# A minibinder on the surface of a Knr4/Smi1-like protein

The surface covered by the binder ran from an exposed helix across several acidic strands and their neighbouring loops. It belonged to a Knr4/Smi1-like domain-containing protein from Actinomycetes, and the minibinder lying against it had 63 residues.

Target sequence: MLDELEEALPALRAHRRSDLPPVDWAFIEREVGCAFPADFVELSTYYPPFVLDEFLSVHVPEAGRERNFVSGIRQMTGTLTSLRDDGMSHGHVPSPEPGGLVPWGDSCDGDDFYWRTGGDGPDDWTVLVAGRNDDWCEFRGSLTQYLAGLVKGTVAPDGLPPDFPVDNPTVETN

Starting binder sequence: SYPGVSSQVLQKLRQIVKDADITITKESDDSFFVVFELPNGTRKLNLTRAELEVLLELIKEEQ

Backbone model:
Amino acid sequence: MLDELEEALPALRAHRRSDLPPVDWAFIEREVGCAFPADFVELSTYYPPFVLDEFLSVHVPEAGRERNFVSGIRQMTGTLTSLRDDGMSHGHVPSPEPGGLVPWGDSCDGDDFYWRTGGDGPDDWTVLVAGRNDDWCEFRGSLTQYLAGLVKGTVAPDGLPPDFPVDNPTVETN
Amino acid sequence: SYPGVSSQVLQKLRQIVKDADITITKESDDSFFVVFELPNGTRKLNLTRAELEVLLELIKEEQ
Repeated sequence: MLDELEEALPALRAHRRSDLPPVDWAFIEREVGCAFPADFVELSTYYPPFVLDEFLSVHVPEAGRERNFVSGIRQMTGTLTSLRDDGMSHGHVPSPEPGGLVPWGDSCDGDDFYWRTGGDGPDDWTVLVAGRNDDWCEFRGSLTQYLAGLVKGTVAPDGLPPDFPVDNPTVETN
Repeated sequence: SYPGVSSQVLQKLRQIVKDADITITKESDDSFFVVFELPNGTRKLNLTRAELEVLLELIKEEQ
């Protein structure tokens, strides 16, 4: 599942680990109330949280820090709930409301990145970008397809700076 | 509402300021790099001057 992303982004592949302890996905799923896409679970097997192009932070959970991952979801869900309550979320709602959003990342410009839930389970989820300037855009594919597409230039950076990402973008795992 | 500040940024700042230790670095006249250290993580934002002014008002209200 990670092949397209790893091929497109050698800087990520350079961080690939075979020695990461397993993430407690049962704990995360109980606390969040849903299962997660298989490609994201696979990301957590081989990669720590990372930042693409000094811009897009992908919130990969870590073994022993599952509470941090859940807390980040709850914080971003709180922002979304406030926007929805003020009528400013463009009709999007937080999970577990039907079709609701689950956060997975953010940018240093204040863009927020979500899955839009639905379909026959988490592997059918799509990506929704809540751009800082109120540009809300959907990519109808998986998180790893989205990231690979951004790097390859086959997915436009809608709602994001037009020059993101640069060619051969960096990946940092701090 | 605040002129020059989106609803997304405003609501994000309101959520973050409650429990964060905040470090501000001026990058230019209209660009500020802000680090928010929370109990369970770190968030980083580039803010404009207008957005920084909102942050400072929110900080006053919390204290």

The binder's first helix supplied most of the starting contacts. Its Gln11 and Gln15 lay along the target helix, while its Gln8 and Lys12 reached toward target Asp134 and Asp112. Elsewhere, binder Asn46 formed a backbone hydrogen bond with target Cys108, and binder Glu51 formed a salt bridge with target Arg132.

Each mutant was made from, and compared with, the working design, meaning the best sequence up to that point. All structures and binding effects were computed estimates that would need checking by experiment.

## The first helix and the target's acidic strands

With Q8L, the binder's predicted hold on the target was essentially unchanged. Binder Gln8 had hydrogen-bonded to target Asp134 and rested against Trp136, whereas leucine lay against target Asp111, Asp112 and Ala130. New packing may have offset the lost polar contact. The working design kept glutamine.

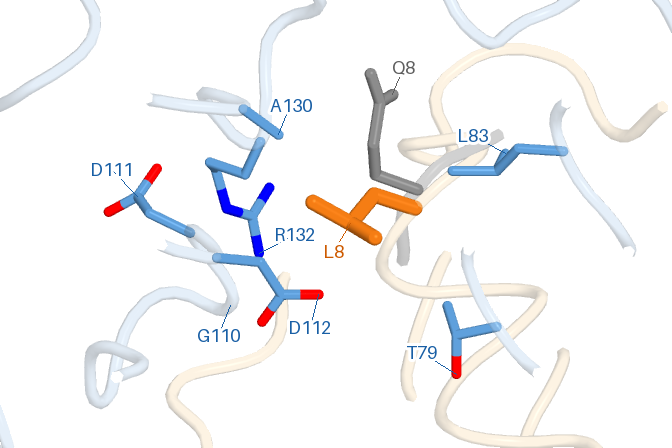
Q8L is shown with the old side chain in gray, the new one in orange, and target residues including Asp111, Asp112 and Ala130 in blue. Only one of the repeated predictions is pictured each time, with dashes for its possible hydrogen bonds; the text follows the consensus of the predictions, so the two can differ.

The next mutant combined S7N and V9S, and its predicted affinity worsened. Binder position 7 traded contact with target Met88 for a hydrogen bond to Asp86, while Ser9 largely lost valine's packing against target Arg132. Binder Ser6 also lost its bond to that arginine's backbone. A looser fit against this loop was a possible cause, and the pair was dropped.

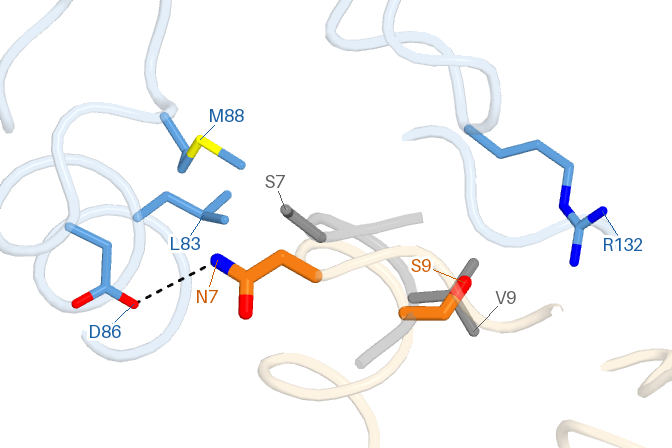
S7N and V9S are shown with target Asp86, Met88 and Arg132.

For modelled binding, Q8H with K12H was harmful. Both histidines hydrogen-bonded to target Asp112, but binder Lys12's salt bridge to it was gone, as was binder Gln8's bond to target Asp134. Two rigid, mostly neutral rings may have fitted less easily than the flexible chains, which were retained.

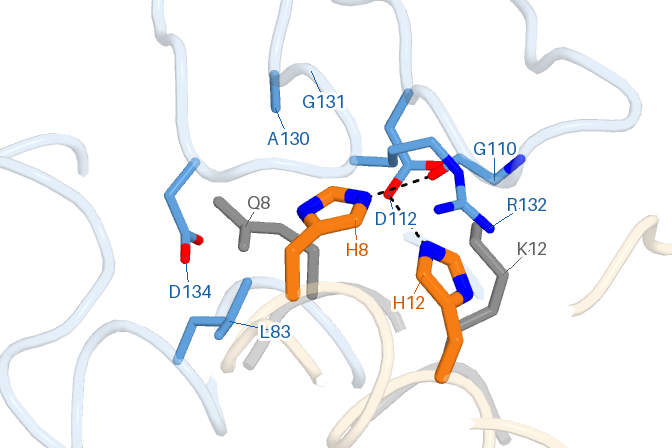
Q8H and K12H appear beside target Gly110, Asp112 and Asp134.

Between the working design and a mutant carrying Q8S and K12R, the better predicted binder was by far the working design. Binder Arg12 preserved the salt bridge to target Asp112 and bonded to the backbone of target Gly110 and Ala130. The short Ser8, however, scarcely reached the target, and binder Ser6 and Val9 lost their contacts with target Arg132. An underfilled site was plausible, though the two mutations were not separated.

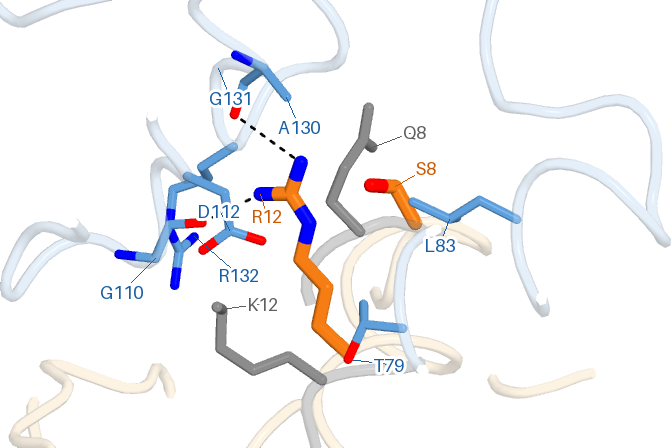
Q8S and K12R are drawn with target Gly110, Asp112, Ala130 and Arg132.

With Q8Y, the computed hold loosened greatly. Tyrosine replaced the hydrogen bond to target Asp134 with one to Asp112 and pressed against target Leu83, Ala130, Arg132 and Trp136. These contacts did not explain the loss, although accommodating a large ring among polar groups may have been costly. Glutamine stayed.

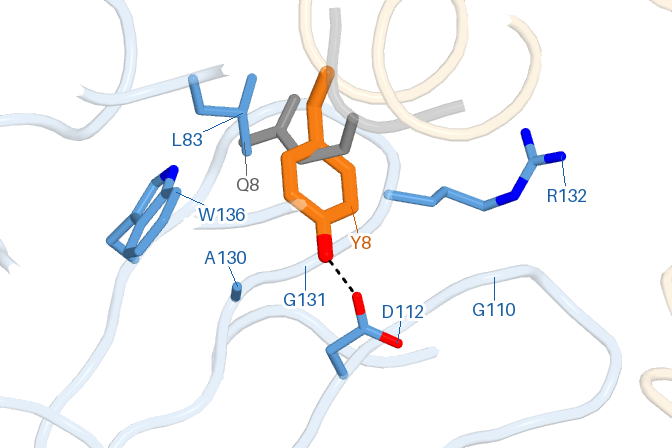
Q8Y is shown among target Leu83, Asp112, Ala130, Arg132 and Trp136.

## The second strand and its adjoining loop

The mutation L38Q came next, and predicted affinity improved. On the binder's second strand, leucine had only grazed target Gln75, whereas glutamine hydrogen-bonded to it. An amide can both donate and accept hydrogen bonds, which probably suited this polar partner. The backbone of binder Gln15 also bonded to target Gln75, and binder Gln8 shifted from target Asp134 toward Ala130. L38Q entered the working design.

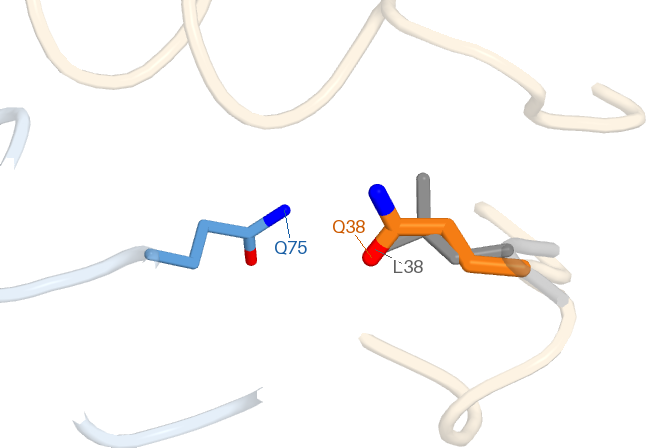
L38Q is shown beside target Gln75.

For predicted binding, P39I was inconsequential. Proline in this binder loop had only brushed target Asn68, and isoleucine found no lasting contact, so its hydrophobic surface apparently had nothing to cover. Proline was kept.

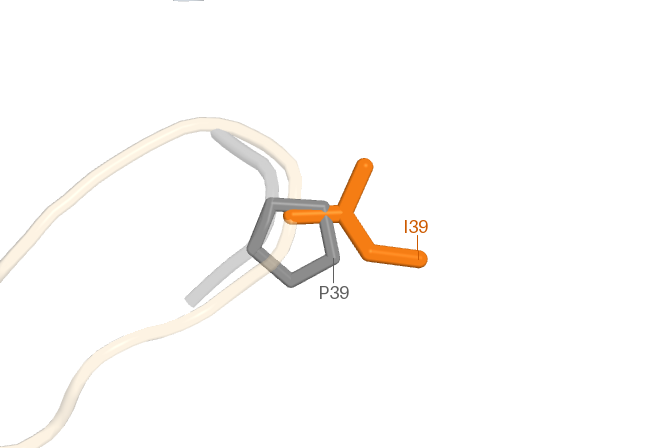
P39I is shown with no target residue near enough to be drawn.

Of the working design and a mutant with Q8N and P39Y, the working design was predicted to bind better. Binder Tyr39 made no stable contact. Binder Asn8 still hydrogen-bonded to the target backbone, but lacked glutamine's packing against target Leu83 and Ala130. Shortening this side chain by one carbon was a likely cause, although an effect of tyrosine on the loop could not be excluded.

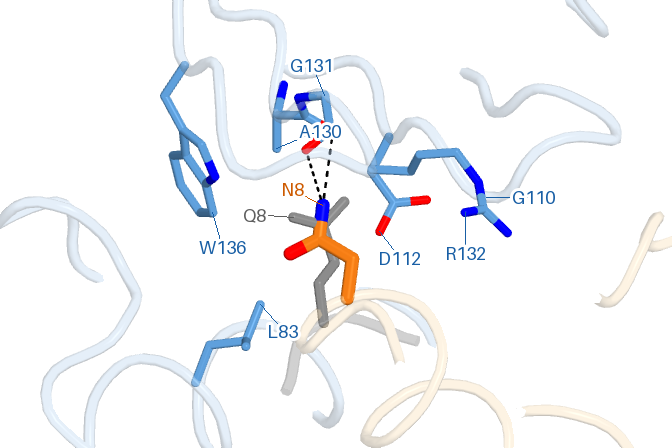
Q8N appears with target Leu83, Gly110, Ala130 and Gly131.

## Along the face of the first helix

With V9K, the modelled hold stayed about the same. Binder Val9 now scarcely met target Arg132, while lysine reached target Gly110 and hydrogen-bonded to the backbone of Asp109. The salt bridge from binder Glu51 to target Arg132 disappeared, as did a bond from binder Arg43 to target Gln75. Gains and losses may have cancelled, and valine remained.

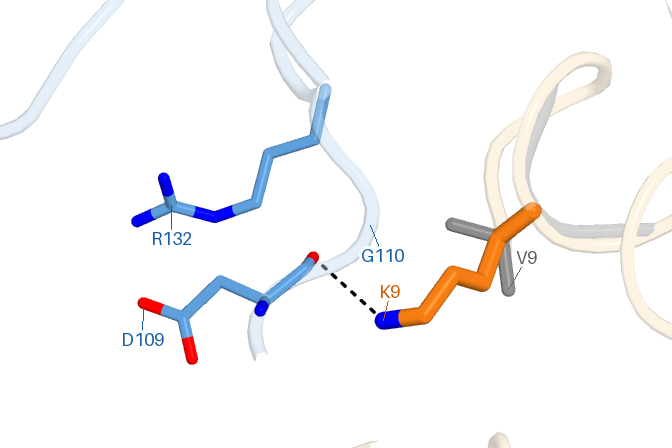
V9K is drawn with target Asp109, Gly110 and Arg132.

Q8Y was then made in the design carrying Gln38, and predicted affinity again worsened sharply. The ring made the same contacts as before, this time at the expense of glutamine's bonds to the backbone of target Gly110 and Ala130. Its rejection in both backgrounds suggested that extensive contact could not make up for an unsuitable shape.

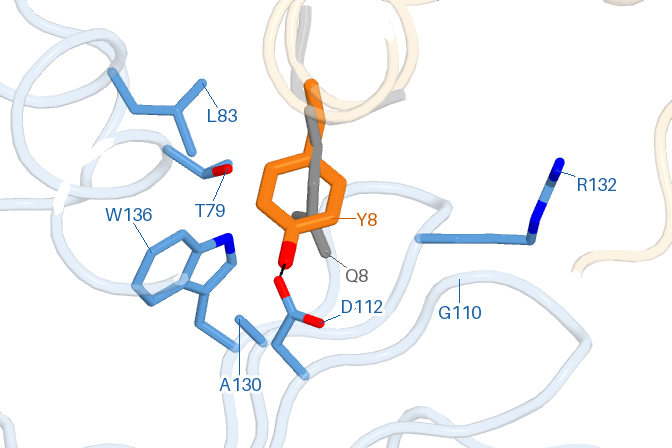
Q8Y is shown with target Gly110, Asp112, Ala130 and Trp136.

For computed binding, Q11W made little difference. Binder Gln11 had lain against target Ser82 and Leu83; tryptophan kept the serine contact and hydrogen-bonded to target Asp86. This position seemed to have room for a large ring with a hydrogen-bond donor, but the mutation was not carried forward.

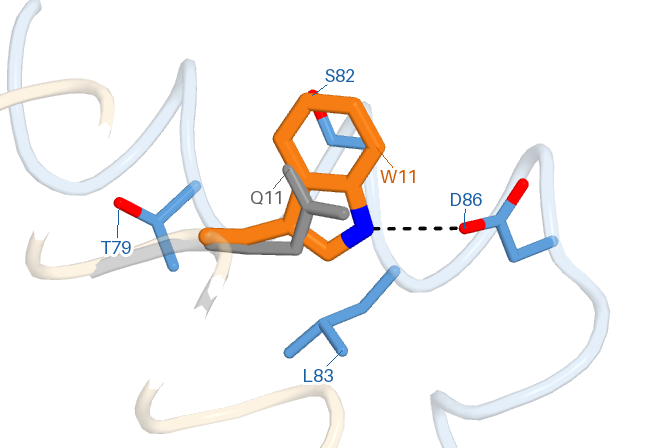
Q11W appears beside target Ser82, Leu83 and Asp86.

Between the working design and the K12E mutant, the predictions strongly favored the working design. Binder Lys12 had rested on target Gly110 and formed a salt bridge with Asp112. The mutant could not be placed reliably on the target, so its contacts were unknown. Repulsion between glutamate and this acidic patch was a reasonable inference.

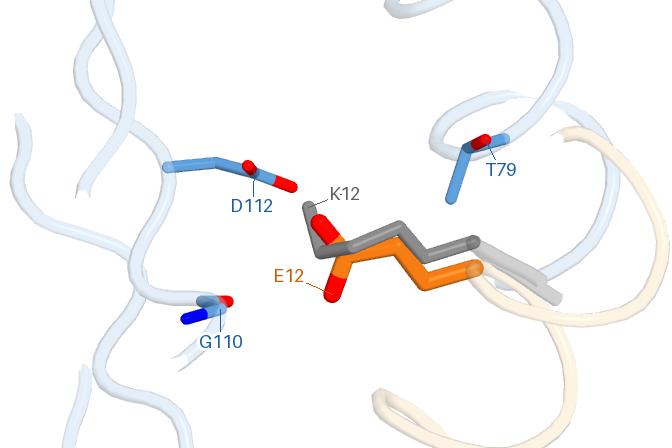
K12E is shown with target Thr79, Gly110 and Asp112.

## The target helix and the flanks of the site

With N40F, the predicted hold tightened. Asparagine in this binder loop had touched and hydrogen-bonded to target Ser71. Phenylalanine spread across target Asn68, Ser71, Gly72 and Gln75. Glycine leaves an open patch on a helix surface, and covering it with a flat ring probably outweighed the lost hydrogen bond. N40F joined the working design.

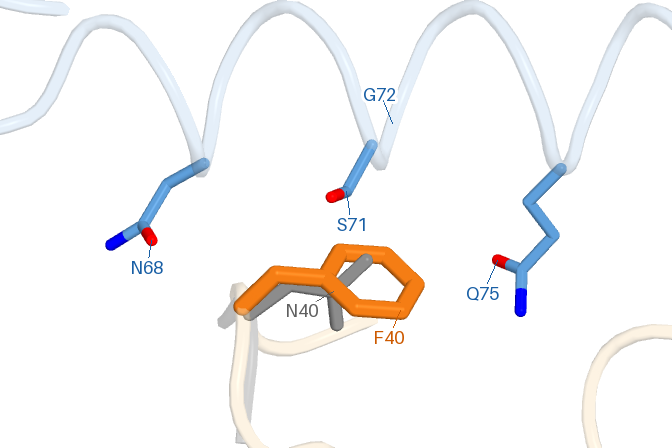
N40F is drawn with target Asn68, Ser71, Gly72 and Gln75.

Another mutant paired V9L with E51L, and its predicted affinity worsened greatly. Binder Leu9, like valine, made only glancing contact. On the binder's second helix, Leu51 could not replace glutamate's salt bridge to target Arg132. Removing that charge may have mattered, but the V9K mutant had lost the same bridge without a net penalty, so the bridge alone was an incomplete explanation. Neither mutation was kept.

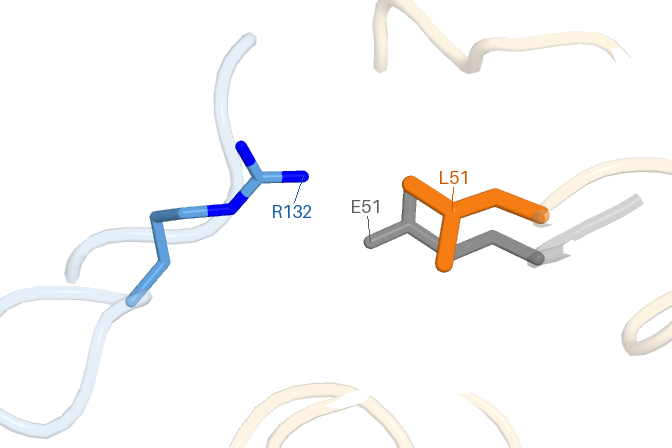
E51L is shown beside target Arg132.

For modelled binding, Q11T with F40A was very harmful. Binder Thr11 touched target Thr79 in place of glutamine's contacts with Ser82, Leu83 and Asp86, and binder Ala40 lost all of the ring's packing. Shortening both side chains presumably released both ends of this stretch of target helix, though their shares in the loss were unknown. The pair was discarded.

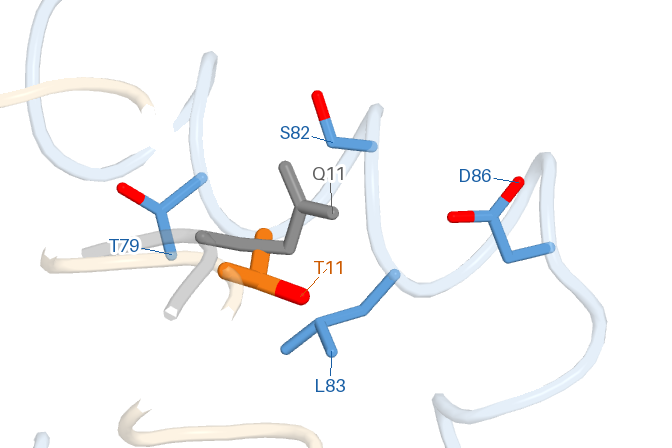
Q11T appears with target Thr79, Ser82, Leu83 and Asp86.

## Around target Gln75 and Asp112

Of the working design and the Q38I mutant, the better predicted binder was the working design. Isoleucine gave up the hydrogen bond to target Gln75 and hardly reached that residue, much like the original leucine. Two hydrophobic residues had now ranked below glutamine here, supporting the value of a polar partner.

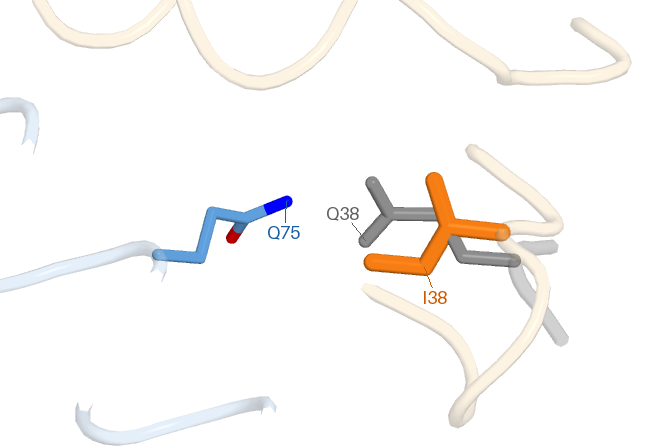
Q38I is drawn beside target Gln75.

With K12T and I16Y together, the computed hold tightened. On the binder's first helix, Tyr16 lay against target Gln75, which isoleucine had only skimmed. Binder Thr12 made little contact and gave up lysine's salt bridge to target Asp112, but binder Gln8 now hydrogen-bonded to that aspartate. Binder Ser6 and Ser7 also gained contacts with target Asn133 and Asp134, respectively. The helix may have settled into a better arrangement, although neither mutation could be credited alone. Both were carried forward.

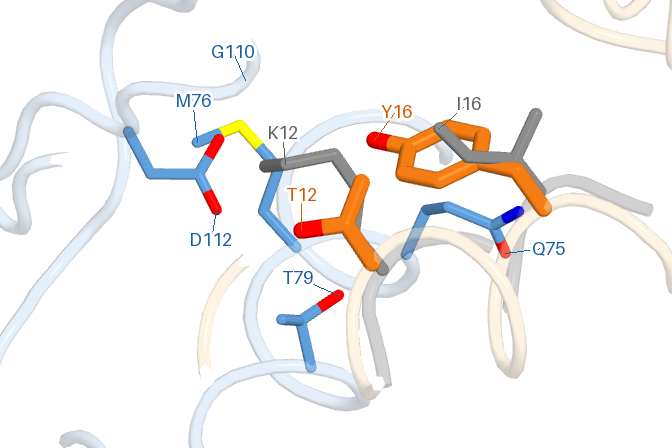
K12T and I16Y are shown with target Gln75, Thr79, Gly110 and Asp112.

Y16L followed, and predicted affinity was maintained. Leucine made only slight contact with target Gln75, while binder Phe40 gained packing against target Gly72 and Gln75, and binder Gln15 against target Thr79. These neighbours may have compensated, and the tyrosine ring did not appear essential. The working design retained Tyr16.

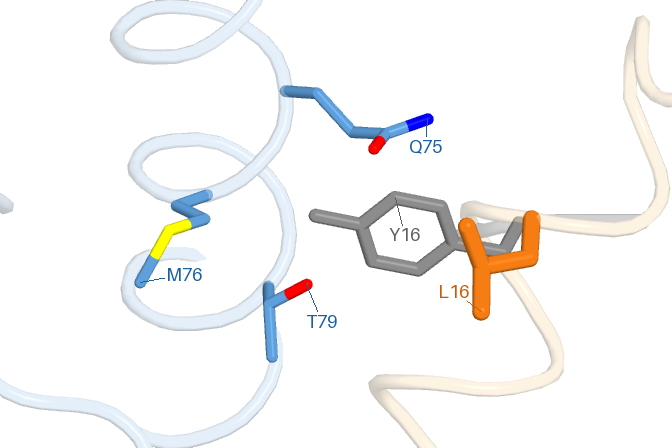
Y16L appears with target Gln75, Met76 and Thr79.

## The whole interface

The best design of the series carried K12T, I16Y, L38Q and N40F. It was predicted to bind far better than the starting sequence, and its interface was modelled with confidence.

Final binder sequence: SYPGVSSQVLQTLRQYVKDADITITKESDDSFFVVFEQPFGTRKLNLTRAELEVLLELIKEEQ

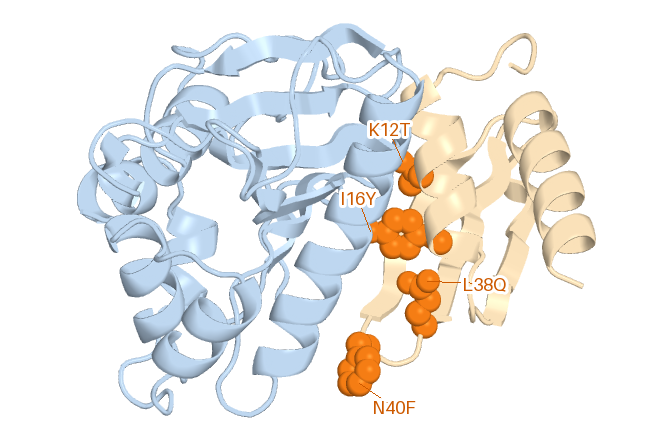
The final complex is shown with the target in pale blue, the binder in pale orange, and the side chains that differ from the start as orange spheres.

At the target's acidic strands, the predictions favored a medium-sized, flexible side chain at binder position 8. Glutamine there bonded to target Asp112 and the backbone of Gly110, and leucine was tolerated in the starting background. Tyrosine was strongly disfavored, while serine, asparagine and histidine each appeared in lower-ranked double mutants. Binder position 12 did not need a positive charge, since threonine served alongside Tyr16, but glutamate was one to avoid. In the final model, binder Arg43 supplied salt bridges to target Asp106 and Asp112.

Along the target helix, the predictions favored a hydrogen-bonding glutamine at binder position 38 and a phenylalanine ring at position 40. Binder position 11 accepted glutamine or tryptophan, both long enough to reach target Asp86, and position 16 accepted tyrosine or leucine. Binder position 39 offered little contact. Binder Ser6, Gln15 and Asn46 also carried the interface but were never varied. On the less certain evidence of double mutants, the predictions favored keeping binder Glu51 opposite target Arg132, and avoiding short side chains at binder positions 11 and 40.